Researcher: The target is the probable Fe(2+)-trafficking protein of Buchnera aphidicola subsp. Acyrthosiphon pisum: MNRIIFCTFFKKKSEGQDFQSYPGKLGKKIYDQISKKAWEKWIEKQTILINEENLNMFNLEHRKKIEKYMKLFLFKK

The starting design is an 85-residue minibinder: MSVLEKVIKKSDRLLELAEEEDVKGAIKVFEEAERLLFDNKFFREGVKFLNVHDMVKGGELSKDESRIKVKELKRMVEELKKALQ

Computed backbone of the complex, before any changes:
């Protein structure tokens, strides 16, 4: 049966992710606080950013930029 | 063979490598899959593969250990395979 969490993105109870999808402490925070639906919204936003900013996901600086966007998007910082 | 069919075959290979506990082999196959996906503008799928790949590598962008067990890796790869279909 699916895990129900309080989703920080939607500010309500929602279905959590099935497993930690992002590494490290940030990944654990996302697993604990970000719903499956909110995570999928980030994935879609990320694809838009890659296309619009011509990001190379094999470039470390571009990956750091994406992680910064992720934190702002998911946690509104 | 289409790009997505090639990546599906790579996901099958990842399941084999996970069972063999061949981390270095799995990393190489993740890199190949990601190159195929990003080069052909399958960004959603590419990002999903990259995220699992980063879980396997222990998160180069973080000092925290994020090693996963074989069982969890196989589960993650099965989800990647579903996303391709």
């Amino acid at each position: 049966m699916n895990r129900i969490i309080f989703c920080t993105f939607f500010k309500k109870k929602s279905e959590g992710q099935d497993f930690q999808s992002y590494p490290g402490k940030l990944g654990k925070k996302i697993y604990d606080q970000i719903s499956k639906k909110a995570w999928e919204k980030w994935i879609e936003k990320q694809t838009i950013l890659i296309n619009e900013e011509n990001l190379n996901m094999f470039n470390l600086e571009h990956r750091k930029k994406i992680e910064k966007y992720m934190k702002l998007f998911l946690f509104k910082k | 063979m289409s790009v997505l069919e090639k990546v599906i075959k790579k996901s099958d290979r990842l399941l084999e490598l996970a069972e063999e506990e061949d981390v270095k082999g799995a990393i190489k196959v993740f890199e190949e899959a990601e190159r195929l996906l990003f080069d052909n503008k399958f960004f959603r799928e590419g990002v999903k593969f990259l995220n699992v790949h980063d879980m396997v590598k222990g998160g180069e962008l973080s000092k925290d250990e994020s090693r996963i067990k074989v069982k969890e890796l196989k589960r993650m790869v099965e989800e990647l395979k579903k996303a391709l279909q």

How does it sit?

Modeller: Every structure and outcome here is computed, not measured in a laboratory. The binder's helix 2 rests against target Met57 and Phe58. Along helix 3, binder Phe43 meets target Thr47, Ile50 and Asn51, while binder Met55 covers the target loop from Gln20 to Pro23. Binder Arg44 and Lys48 form salt bridges with target Glu40, as binder Asp54 does with target Arg63. Helix 4 leans on target Phe19.

Researcher: What does Asn51Lys do in the binder's helix 3?

Modeller: This variant is predicted to bind far more weakly. The asparagine only grazes target Ser21, Tyr22, Trp39 and Ile43, yet with lysine no reliable pose emerges. A long, charged side chain may not fit that largely nonpolar patch. The starting design remains the template, the design on which swaps are made.

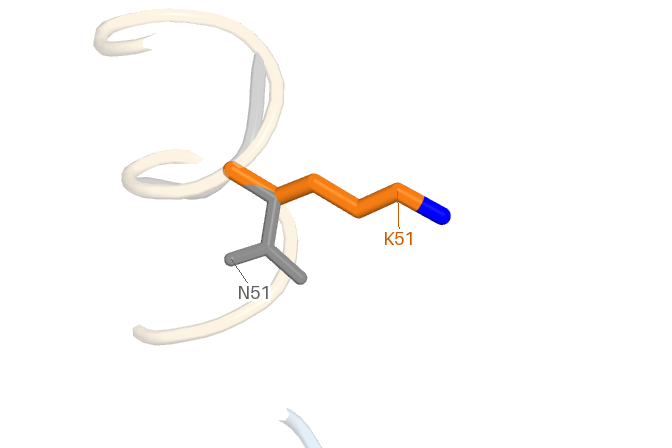
Asn51Lys, with the old binder laid onto the new pose, has the old side chain gray and the new one orange, while target residues, otherwise blue, are too distant to draw. These views use one predicted model apiece and draw its polar contacts as dashes; the text counts only contacts that most of the models share.

Researcher: And Arg35Tyr, in helix 2?

Modeller: Predicted binding is about the same. Arginine lies against target Phe58, whereas tyrosine hardly reaches it, so the new ring apparently finds no useful stacking. The template keeps arginine.

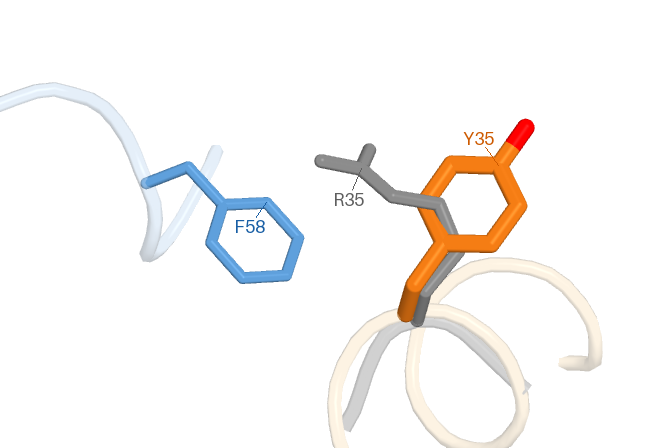
Arg35Tyr is shown beside target Phe58.

Researcher: What about Phe38Met, a turn further along?

Modeller: It is predicted to bind more tightly and becomes the template. Both side chains touch target Met57 and Phe58, but flexible methionine may let the binder settle differently. Elsewhere, binder Glu60 gains contact with target Pro23 and a hydrogen bond to the backbone of target Gly24, while binder Arg75 loses its bond to the backbone of target Asp18.

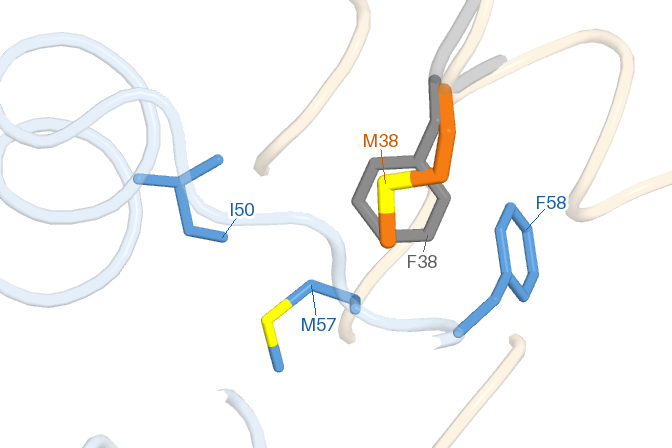
Phe38Met is shown with target Ile50, Met57 and Phe58.

Researcher: How does Glu34Val fare on the same helix?

Modeller: Modelled binding hardly changes, so the swap is left out. Valine touches target Phe58 as glutamate does. Binder Glu31 and Lys69 pick up contacts, but binder Met38 leaves target Phe58, and binder Met76 and Glu79 leave target Phe19. The gains and losses may cancel.

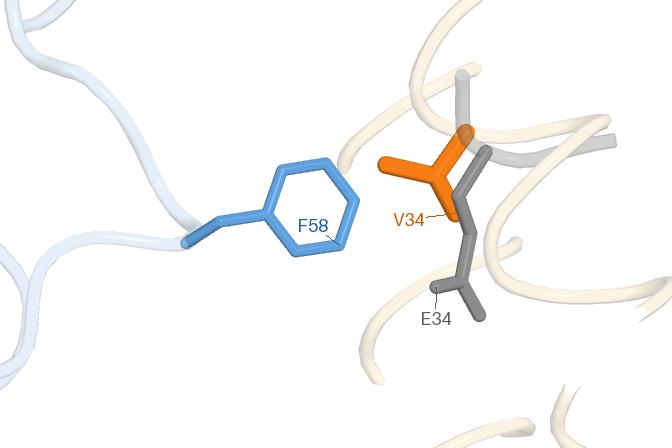
Glu34Val appears next to target Phe58.

Researcher: What happens with Lys69Arg, in helix 4?

Modeller: Tighter binding is predicted, and Arg69 joins Met38 in the template. The lysine has no lasting contact, whereas arginine lies against target Phe19 and hydrogen-bonds to the backbone of target Gln20. Its flat guanidinium group suits both an aromatic face and a backbone carbonyl. That plausibly outweighs binder Met76 and Glu79 losing touch with target Phe19.

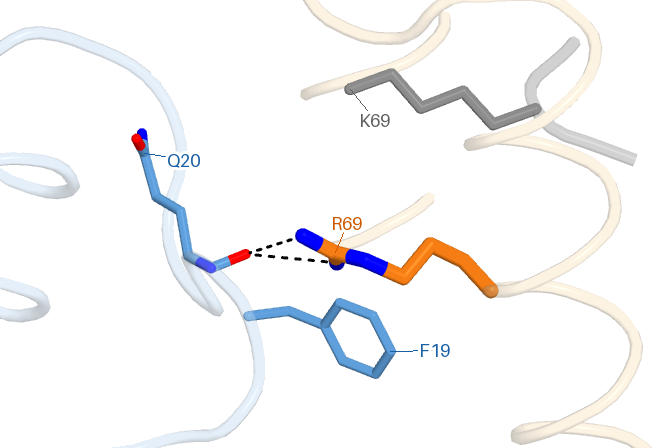
Lys69Arg is shown with target Phe19 and Gln20, the old binder laid onto the new pose.

Researcher: And Arg44Thr, in helix 3?

Modeller: The variant is expected to bind about as tightly as the template, which stays. Threonine gives up the salt bridge to target Glu40, keeps contact with target Ile43 and hydrogen-bonds to target Thr47. Nearby packing also shifts, but one polar interaction seems to stand in for another.

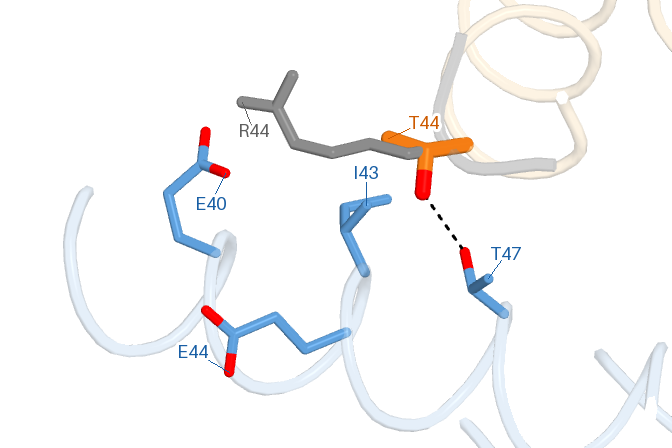
Arg44Thr appears among target Glu40, Ile43, Glu44 and Thr47.

Researcher: What does Arg35Lys + Met38Phe do to helix 2?

Modeller: The pair is predicted to bind more weakly and is not kept. Lysine only brushes target Phe58, where arginine rests against it, and phenylalanine keeps methionine's partners. Across the interface, binder Arg69 loses target Phe19 and Gln20, and binder Arg75, Met76 and Glu79 meet that ring instead. This variant alone cannot apportion the blame.

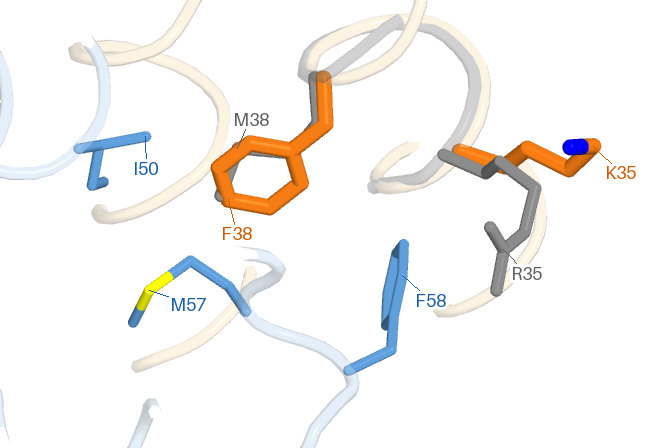
Arg35Lys + Met38Phe is shown with target Ile50, Met57 and Phe58.

Researcher: And Met38Phe by itself?

Modeller: Again the prediction is weaker binding, so the template keeps Met38. Contact with target Met57 and Phe58 persists, but helix 4 rearranges in the same way, detaching Arg69. The lysine swap is therefore not needed for the loss. The rigid ring probably alters how the whole binder sits.

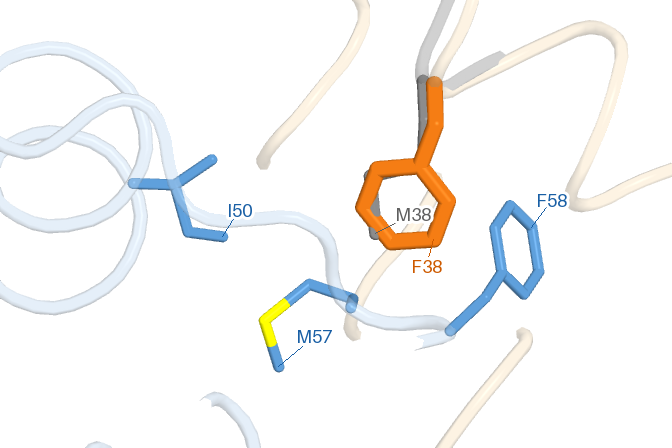
Met38Phe alone appears beside target Ile50, Met57 and Phe58.

Researcher: What about Phe43Gln + Val47Gln, in helix 3?

Modeller: This variant is predicted to bind much more weakly and is dropped. Binder Gln43 keeps target Ile50 but loses the ring's contacts with target Thr47 and Asn51. Binder Gln47 still meets target Gln46, while binder Leu50 leaves target Met57. Polar amides probably cover this stretch less well than nonpolar side chains, though neither swap is isolated.

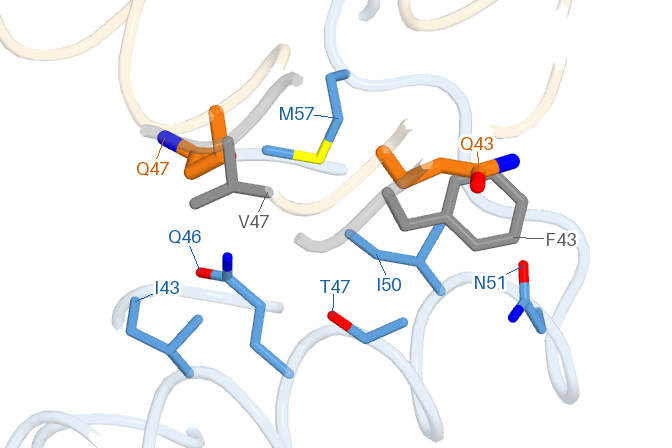
Phe43Gln + Val47Gln is shown with target Ile43, Gln46, Thr47, Ile50, Asn51 and Met57.

Researcher: How does Phe43Tyr compare?

Modeller: It leaves predicted binding essentially unchanged. Tyrosine covers target Thr47, Ile50 and Asn51 just as phenylalanine does, suggesting that the ring does the work and the hydroxyl adds little. Phe43 stays in the template.

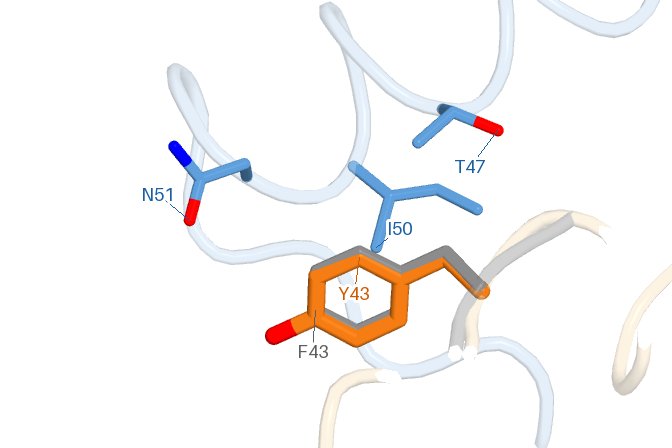
Phe43Tyr appears with target Thr47, Ile50 and Asn51.

Researcher: What comes of Met38Phe + Glu72Tyr?

Modeller: Together they are predicted to bind slightly more tightly, and both enter the template. Binder position 38 still touches target Met57 and Phe58. In helix 4, tyrosine replaces glutamate against target Phe19, and this time binder Arg69 holds its contacts. Since Met38Phe alone weakens predicted binding on the same template, Tyr72 likely supplies the gain, perhaps because a ring suits an aromatic partner better than a carboxylate does.

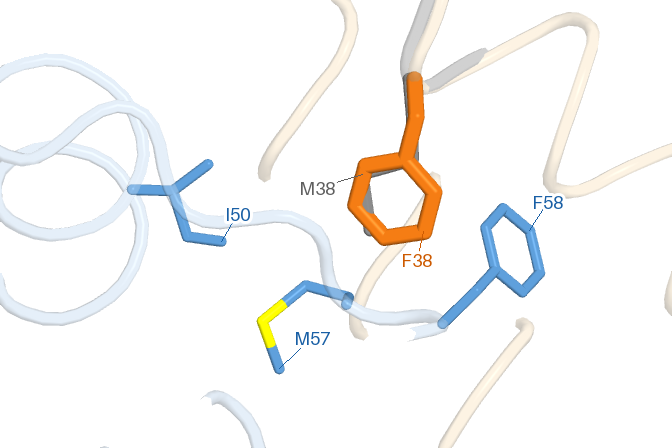
The Met38Phe swap of this pair is shown with target Ile50, Met57 and Phe58.

Researcher: And Val47Met, in helix 3?

Modeller: Binding is predicted to weaken, so valine stays. Methionine keeps target Gln46 and also reaches target Ile50 and Met57. However, binder Lys48, Leu50 and Met55 lose touch with target Ile43, Met57 and Gln20, respectively. The longer side chain seems to gain its contacts at its neighbours' expense.

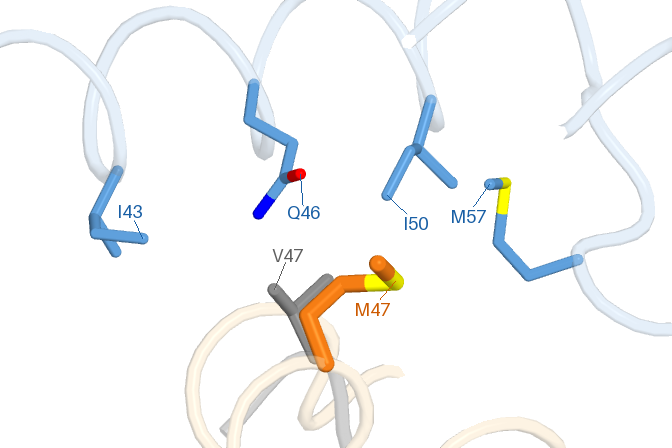
Val47Met appears among target Ile43, Gln46, Ile50 and Met57.

Researcher: What does Arg35Met do in helix 2?

Modeller: It makes no appreciable difference to computed binding and is not carried forward. Methionine rests on target Phe58 as arginine does, so the positive charge appears dispensable here.

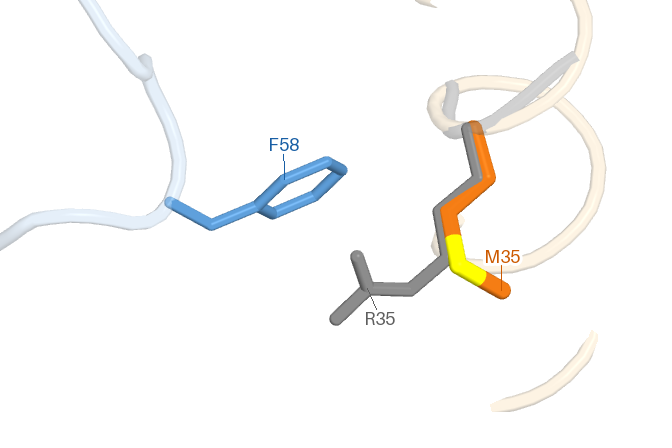
Arg35Met is shown beside target Phe58.

Researcher: How about Arg69Ile, in helix 4?

Modeller: Far weaker binding is predicted, and the template keeps arginine. Isoleucine makes no stable contact, losing both the packing against target Phe19 and the hydrogen bond to the backbone of target Gln20. Its side chain cannot donate that bond and is probably too short. Binder Arg75 gains a salt bridge to target Asp18 but nears the like-charged target Lys36, and packing on target Ile43 and Pro23 thins.

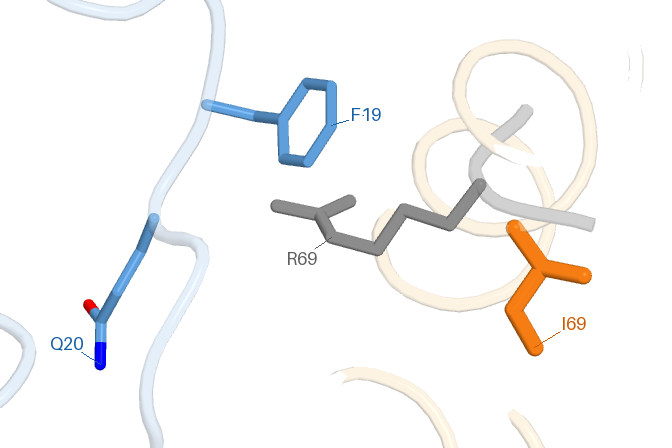
Arg69Ile appears with target Phe19 and Gln20.

Researcher: And Phe43Thr + Arg44Lys, in helix 3?

Modeller: The pair is predicted to bind slightly more weakly, so the template stands. Binder Thr43 keeps target Thr47 and Ile50 and trades packing on target Asn51 for a hydrogen bond. Binder Lys44 still touches target Ile43, but the salt bridge moves from target Glu40 to target Glu44. These substitute interactions may limit the loss, which cannot be assigned to either swap.

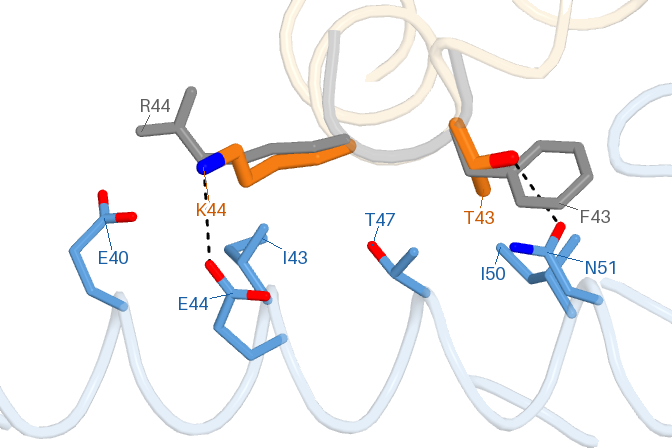
Phe43Thr + Arg44Lys is shown with target Glu40, Ile43, Glu44, Thr47, Ile50 and Asn51.

Researcher: Which design comes out best overall?

Modeller: The one with Lys69Arg + Glu72Tyr, position 38 having returned to phenylalanine. It is predicted to bind far more tightly than the start, with a confidently modelled interface: MSVLEKVIKKSDRLLELAEEEDVKGAIKVFEEAERLLFDNKFFREGVKFLNVHDMVKGGELSKDESRIRVKYLKRMVEELKKALQ

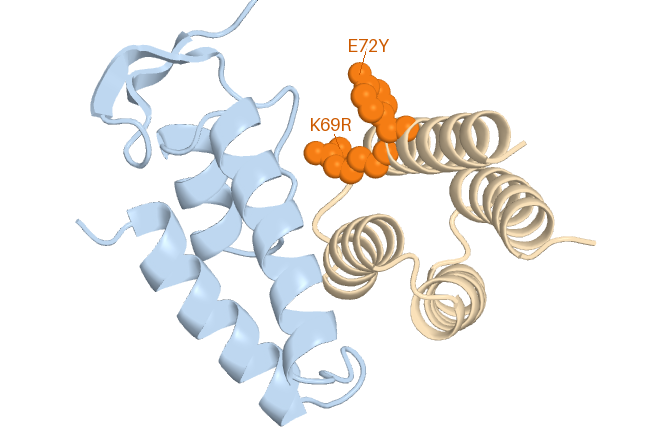
The final complex shows the target in pale blue and the binder in pale orange, with the Lys69Arg and Glu72Tyr side chains as orange spheres.

Researcher: So what does this target want from a binder?

Modeller: The predictions favor a firm hold on the target loop around Phe19: arginine at binder position 69, reaching both the ring and the neighbouring backbone, and probably an aromatic side chain at 72. Binder Met55 and Glu60 hold the same loop further along.

On helix 3, they favor phenylalanine or tyrosine at 43 and compact valine at 47. The best design also pairs binder Arg44 and Lys48 with target Glu40, and binder Asp54 with target Arg63, although threonine serves about as well at 44.

On helix 2, position 38 offers a nonpolar side chain to target Met57 and Phe58. Methionine fares better there than phenylalanine as a single swap, but is untested alongside binder Tyr72. Binder positions 34 and 35 tolerate the swaps tried.

In the binder, the predictions argue most strongly against lysine at 51, isoleucine at 69 and glutamines at 43 and 47 together, and less strongly against methionine at 47.